Biochemist: The target is a DUF669 domain-containing protein from Atopobiaceae.

Its sequence is MQEVFSWDSKVDTTIDKPEYTPLAAGVYNFTVSKFERKRFNGSPKMKACPMAELQLTCTDATQEGTVFVRLYLCKQQVWKITHLFRSCALIPETGDQNADFPWDKIVGAHGMVKVKQREYNGKIYNDVDEFLSVQEQAHINVEKIKAQVHDAHPEYDDIEF

The starting minibinder is SEKERNAKILAGLKFLVAKILESLIDNADKFAKHIRDLYDILANNADDAEAMRKKLREKIKEIIEDLKKQGNEEKAKKFERMLEFLDSVQ

Here is the predicted structure of the unmutated complex.
């Protein structure tokens, strides 16, 4: 619930716009909370091309934060875009030389992401290290669940199907 | 107490989810959507054992149907045993 005030309230005018707090490096659940189609105008290292600008809401048991991601629609970056869509289970895990990326489904999609920290001019920023595959996500979640169940109910260790 | 019973059932259901995930991991490419739905069932029903049981029943039935369509009768029978276990959790 957001705190509200009225037209005649005394207010604190020293409050400035919020800043994003960097996350510790590690693995998080993510949801794509925003997507904009933009254009990258080029640099000495990369030709002009379309660019996807994404905001990821990243969470774990104790933290929540926003990570910004730019994905360039060029051959050198197709692997990273592929890993994003696979992490969200929006495209097959098997390769396809002539596939489509369903960008219209990306907002609200979720998966797991490894986040790193980068220092620039004394400030800490977050970058995506890698998007985790569904298999990597399953391994993490299986080990987490097994540990929880074993701690509380070790009698289940003997049950097979 | 009812709270203790709910927690005990949730533990058995979580155990079952881990077994389902283990059975699907080697074919994650075929079952990616099912695996994702299982994560959502755990997260969205974390405190409600009977809600989780109901959602898992529906999901396991879907997995069984997919396995039968793929001709994988042996794994489908494994999941039928998991479905029986699901209804026996107390």
């Amino acid at each position: 619930m957001q705190e509200v005030f009225s037209w005649d309230s005394k207010v604190d005018t020293t409050i400035d716009k919020p800043e994003y707090t960097p996350l510790a490096a590690g693995v998080y659940n993510f949801t794509v909370s925003k997507f904009e189609r933009k254009r990258f105008n080029g640099s000495p290292k990369m030709k002009a091309c379309p660019m996807a600008e994404l905001q990821l809401t990243c969470t774990d048991a104790t933290q929540e934060g926003t990570v910004f991601v730019r994905l360039y629609l060029c051959k050198q970056q197709v692997w990273k875009i592929t890993h994003l869509f696979r992490s969200c289970a929006l495209i097959p895990e098997t390769g396809d030389q002539n596939a489509d990326f369903p960008w219209d489904k990306i907002v609200g999609a979720h998966g797991m992401v490894k986040v790193k920290q980068r220092e620039y001019n004394g400030k800490i920023y977050n970058d995506v290290d890698e998007f985790l595959s569904v298999q990597e996500q399953a391994h993490i979640n299986v080990e987490k669940i097994k540990a929880q169940v074993h701690d509380a109910h070790p009698e289940y260790d003997d049950i097979e199907f | 107490s009812e709270k203790e019973r709910n927690a005990k059932i949730l533990a058995g259901l979580k155990f079952l989810v881990a077994k389902i995930l283990e059975s699907l991991i080697d074919n994650a490419d075929k079952f990616a959507k099912h695996i994702r739905d299982l994560y959502d069932i755990l997260a969205n029903n974390a405190d409600d054992a009977e809600a989780m049981r109901k959602k898992l029943r529906e999901k396991i039935k879907e997995i069984i149907e997919d396995l039968k369509k793929q001709g994988n009768e042996e794994k489908a029978k494994k999941f039928e045993r998991m479905l029986e276990f699901l209804d026996s959790v107390q």

Structural biologist: None of these binders has been made or tested, so the structures and binding effects are all computed.

Biochemist: Do L21->F and D26->E make the association with the target less stable?

Structural biologist: No, predicted stability is about the same. In binder helix 1, L21 rests against target V142, and the larger ring also reaches target N141. Loop residue 26 gives up a faint touch on target Q135, and binder Y39 loses its hydrogen bond to the backbone of target A138. The starting design remains the parent.

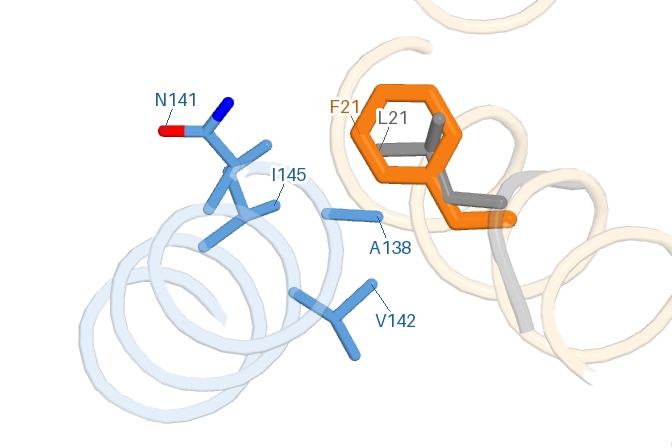
L21->F beside target A138, N141, V142 and I145, with the old side chain gray, the new one orange and target residues blue. These views use one predicted model apiece and draw its polar contacts as dashes; some don't hold up in repeat predictions, and the text doesn't count them.

Biochemist: Would you classify M82->F as affinity-enhancing, affinity-reducing or neutral?

Structural biologist: Neutral, by prediction, so it is not kept. Either side chain in helix 4 lies against target F161. The aromatic ring finds no new partner, while binder L16 loses contact with that same target residue.

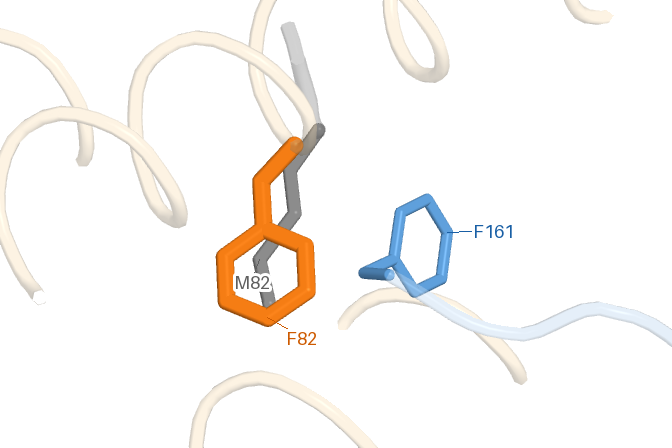
M82->F next to target F161.

Biochemist: Do K14->E and K78->R leave affinity intact?

Structural biologist: Yes, modelled affinity is intact. Position 14 in helix 1 only grazes the target with either charge. In helix 4, arginine keeps the lysine's contact with target F161 and adds a hydrogen bond to its backbone, but the pair brings no net gain and the parent stays.

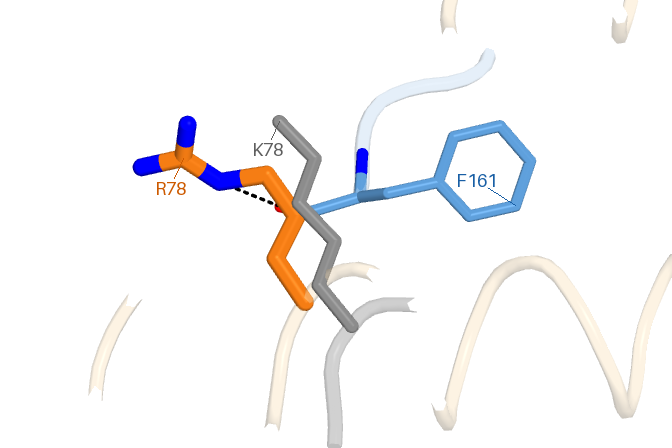
K78->R with target F161.

Biochemist: Are G12->S and D40->A harmful or helpful to the complex?

Structural biologist: Neither; the prediction is roughly neutral. Glycine in helix 1 hardly reaches target Y156, whereas serine meets it and forms a hydrogen bond. Alanine in helix 2 loses the aspartate's marginal contact with target H110, and binder K19 loses its salt bridge to target E160. Gains and losses may cancel, and neither mutation is retained.

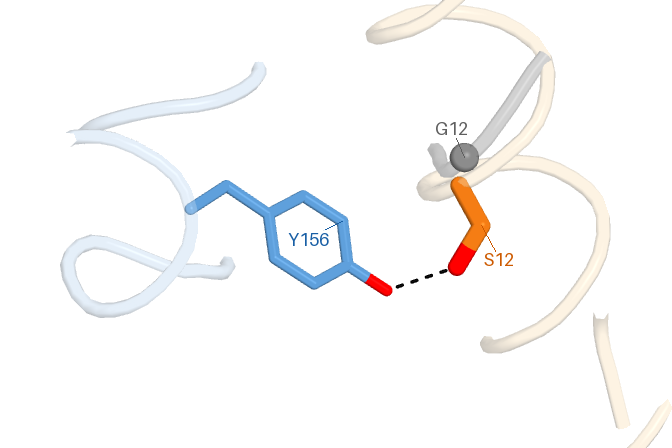
G12->S beside target Y156.

Biochemist: Is binding enhanced by R36->K?

Structural biologist: Yes, predicted binding is enhanced. From helix 2, arginine lies against target A89 and H110 and hydrogen-bonds to the latter. Lysine keeps those partners, adds hydrogen bonds to the target's S87 backbone and Q137, and touches its C88 and V134. The charge is unchanged, so the shorter chain and compact amine probably fit this site better. This variant becomes the parent.

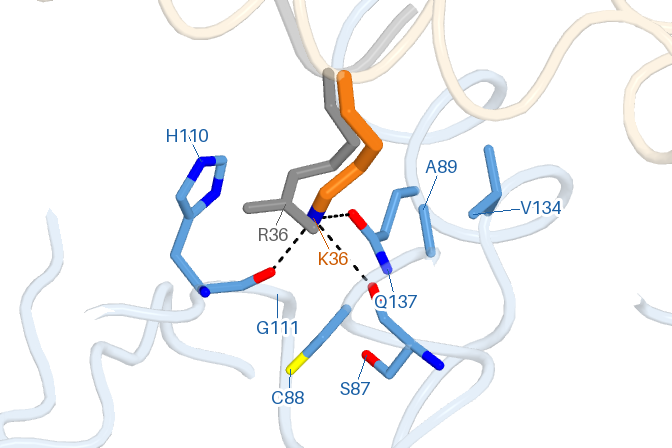
R36->K among target S87, C88, A89, H110, G111, V134 and Q137.

Biochemist: Is L38->V with F85->Y an upgrade or a downgrade?

Structural biologist: A predicted upgrade, and both mutations join the parent. Position 38 in helix 2 has no lasting target contact either way. In helix 4, F85 touches target Y156, I159 and F161, while tyrosine keeps only the last. Meanwhile, binder K14 settles against target I145 and V149 and hydrogen-bonds to target Q148. The helices may sit a little differently, but neither mutation can be credited alone.

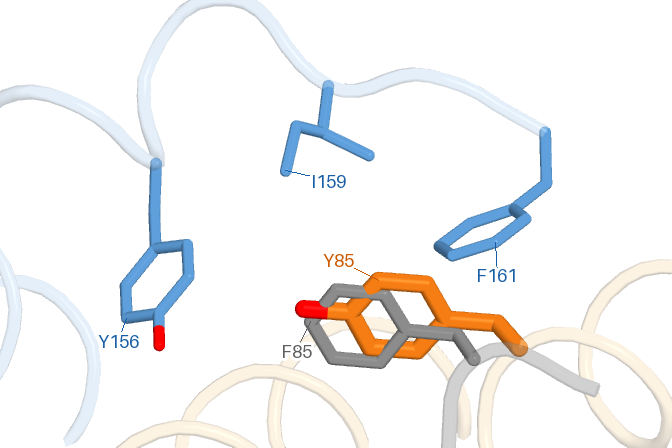
F85->Y near target Y156, I159 and F161.

Biochemist: Does A28->L make the association less stable?

Structural biologist: Yes, it is computed to be less stable, so alanine stays. In helix 2, alanine touches target Q135, and leucine also reaches target E93 and V134. However, the backbone hydrogen bond from binder I25 to target Q135 disappears, as does binder K19's salt bridge. The extra bulk may nudge the binder out of place.

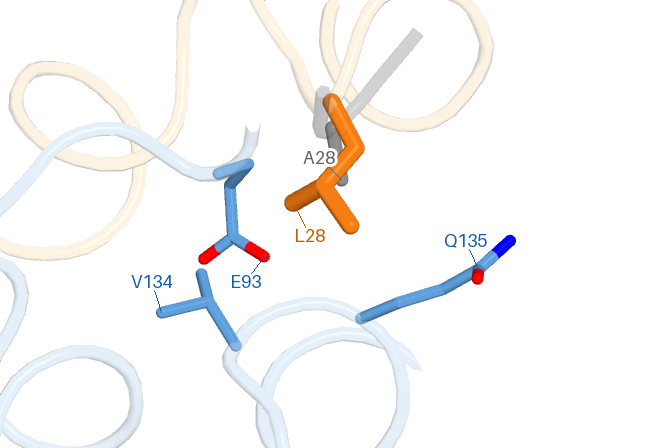
A28->L beside target E93, V134 and Q135.

Biochemist: How would you classify the effect of K8->Q with I25->M on affinity?

Structural biologist: As neutral in the predictions, leaving the parent unchanged. Both sit in helix 1, where position 8 merely brushes target Y156 before and after. Methionine preserves isoleucine's backbone hydrogen bond to target Q135 and its packing against target A138 and H139, and extends to target V142. Its flexibility may help it fit.

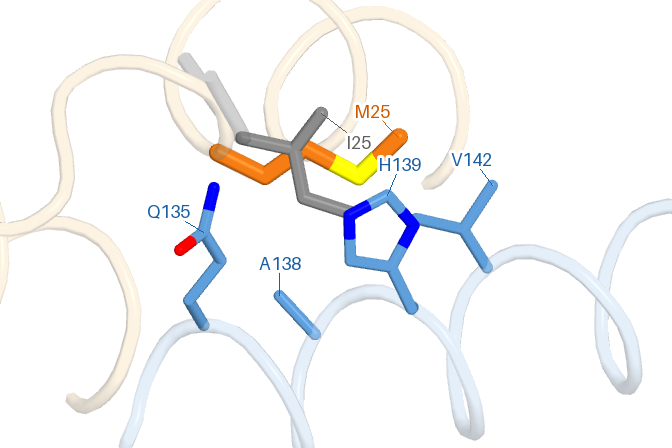
I25->M with target Q135, A138, H139 and V142.

Biochemist: Does V89->L leave affinity intact?

Structural biologist: Yes, affinity is expected to hold. This loop position near the binder's end has no steady contact with the target as either residue, so the added carbon has little to offer. It is not carried forward.

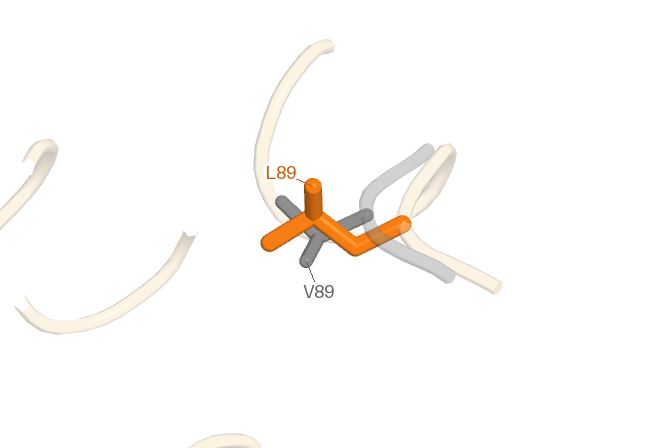
V89->L, with no target residue close enough to draw.

Biochemist: Is L21->Y harmful or helpful?

Structural biologist: Harmful to the modelled complex, so leucine remains. Tyrosine extends the contact from target V142 to N141 and I145, while binder K14 loses its hold on target I145, Q148 and V149. Phenylalanine is tolerated here in the earlier paired variant, so the cost may come from the hydroxyl, or from disturbing lysine contacts that the starting design lacks.

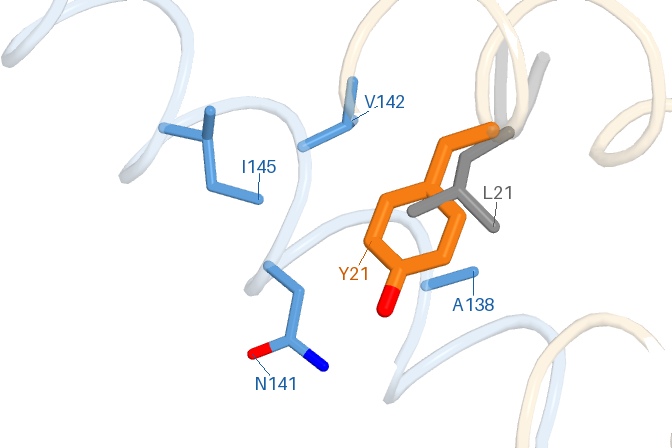
L21->Y near target A138, N141, V142 and I145.

Biochemist: Is binding enhanced by L16->Y together with I25->L?

Structural biologist: No, predicted binding is greatly diminished, and both are dropped. These helix 1 positions keep their target partners, F161 for position 16 and Q135, A138 and H139 for position 25. Elsewhere, binder A11 leaves target H153, and binder K14 leaves target I145 and V149. The contacts at the mutated positions don't explain so large a decline.

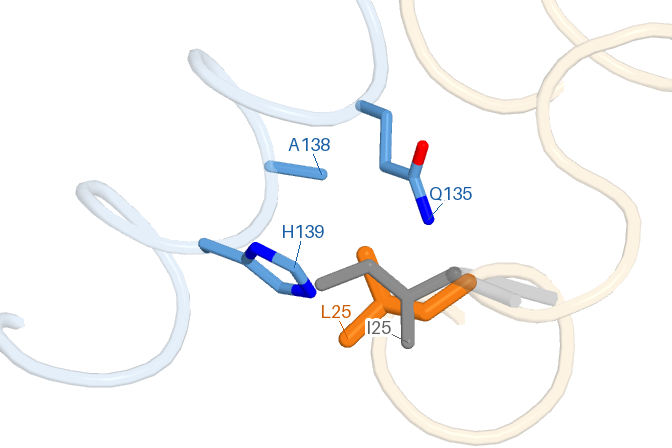
I25->L beside target Q135, A138 and H139.

Biochemist: Is I25->L alone an upgrade or a downgrade?

Structural biologist: A downgrade in computed binding, so isoleucine stays. Leucine lies against target Q135, A138 and V142, but loses target H139 and the backbone hydrogen bond to Q135. Moving the side chain's branch point apparently spoils the fit. The decline is smaller than for the pair, suggesting that L16->Y adds a cost there.

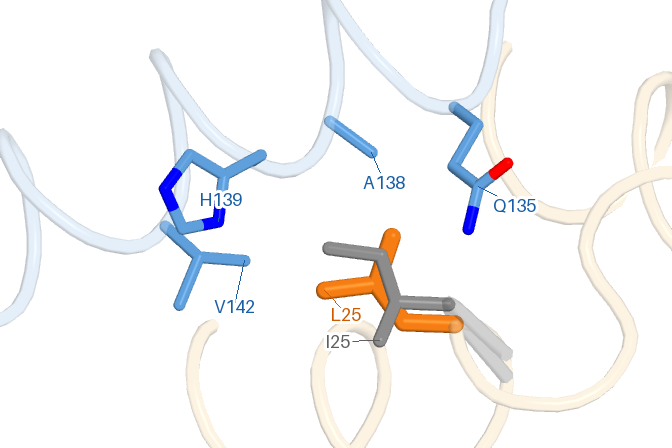
I25->L with target Q135, A138, H139 and V142.

Biochemist: Do I25->F and D26->Y make the association less stable?

Structural biologist: Yes, modelled stability falls, and the parent stands. Phenylalanine keeps target A138 and H139 and adds V142, but the backbone hydrogen bond to target Q135 goes again. The loop tyrosine finds no steady partner, and binder D29 comes close to target E93, bringing two negative charges together. Either mutation could be responsible.

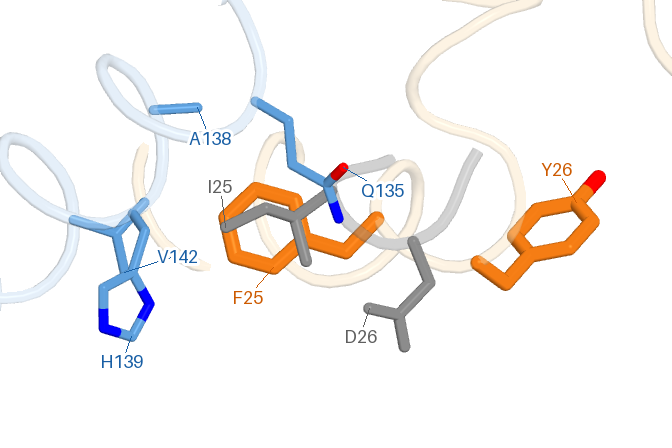
I25->F and D26->Y with target Q135, A138, H139 and V142.

Biochemist: Is E22->S affinity-enhancing, affinity-reducing or neutral?

Structural biologist: It is predicted to be neutral and is not adopted. Glutamate in helix 1 rests against target V142 and K146 and forms a salt bridge with the latter, whereas serine scarcely reaches either. That bridge seems to contribute little, perhaps because water competes for both charges.

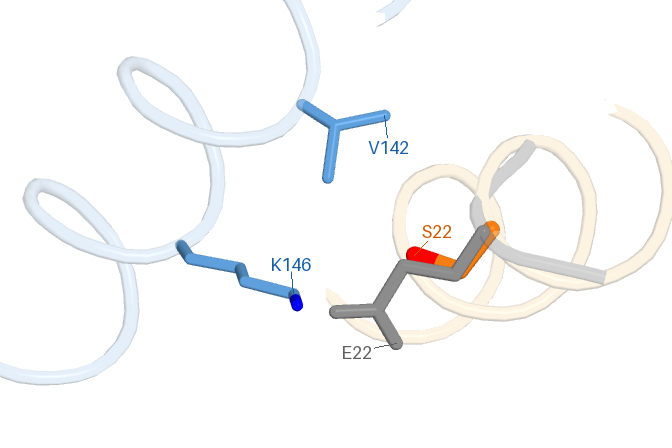
E22->S near target V142 and K146.

Biochemist: Does F15->V leave affinity intact?

Structural biologist: Yes, computed affinity is about the same. The helix 1 phenylalanine contacts target V149, Y156, I159 and F161, and valine retains the first three. Binder A11 now also meets target Y156, which may help compensate. A smaller hydrophobic residue seems sufficient, though the parent keeps phenylalanine.

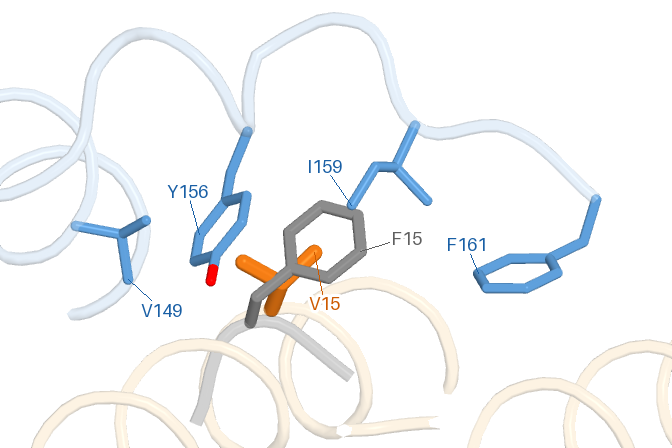
F15->V among target V149, Y156, I159 and F161.

Biochemist: Are L16->K and D26->V harmful or helpful?

Structural biologist: Very harmful, according to the prediction, and neither is kept. Lysine loses leucine's contact with target F161, valine loses a faint touch on target Q135, and binder K14 comes away from the target. Placing a charge at a hydrophobic contact is a plausible cause, but no variant separates the two mutations.

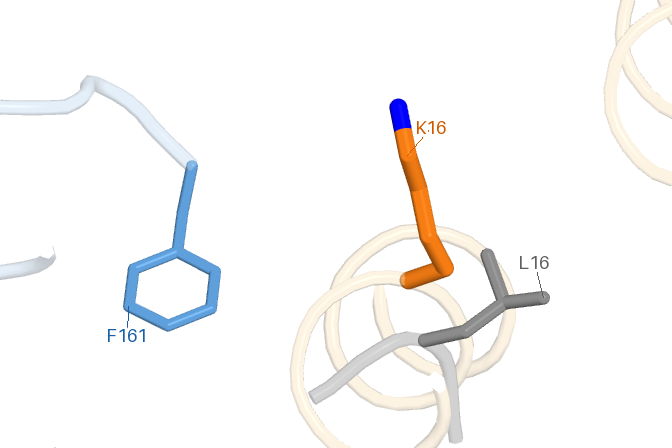
L16->K with target F161.

Biochemist: Which design is best overall?

Structural biologist: The one carrying R36->K, L38->V and F85->Y. It is predicted to bind far better than the starting design, and its interface is modelled with confidence.

Its sequence is SEKERNAKILAGLKFLVAKILESLIDNADKFAKHIKDVYDILANNADDAEAMRKKLREKIKEIIEDLKKQGNEEKAKKFERMLEYLDSVQ

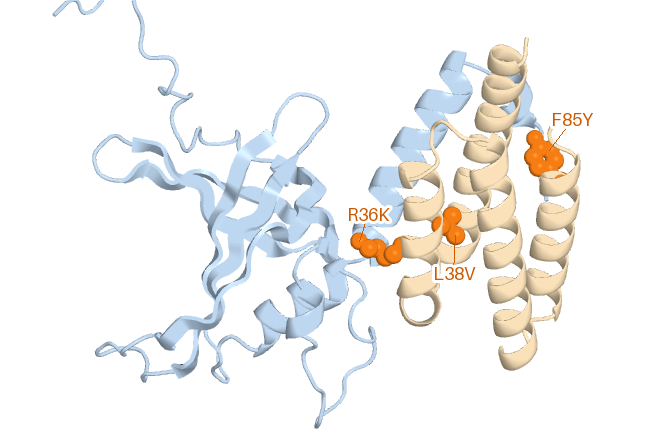
The whole final complex, with the target pale blue, the binder pale orange and side chains that differ from the start as orange spheres.

Biochemist: What does this target want from a binder?

Structural biologist: The predictions favor lysine at binder position 36, hydrogen-bonding to target S87, H110 and Q137; it is the only gain traced to a single mutation. They also favor binder V38 and Y85 as a pair. Helix 1 supplies a hydrophobic face, with binder F15, A18 and L21 against target V149, I145 and V142, respectively, and valine also serving at position 15. Binder L16 joins K78, R81, M82 and Y85 of helix 4 around target F161. Position 25 suits isoleucine or methionine, which preserve the backbone hydrogen bond to target Q135.

On the binder, the predictions argue against leucine at 25 or 28 and tyrosine at 21. Paired variants also cast doubt on phenylalanine at 25 and on tyrosine or lysine at 16. Bigger side chains often touch more of this target without improving predicted binding, so fit appears to matter more than bulk.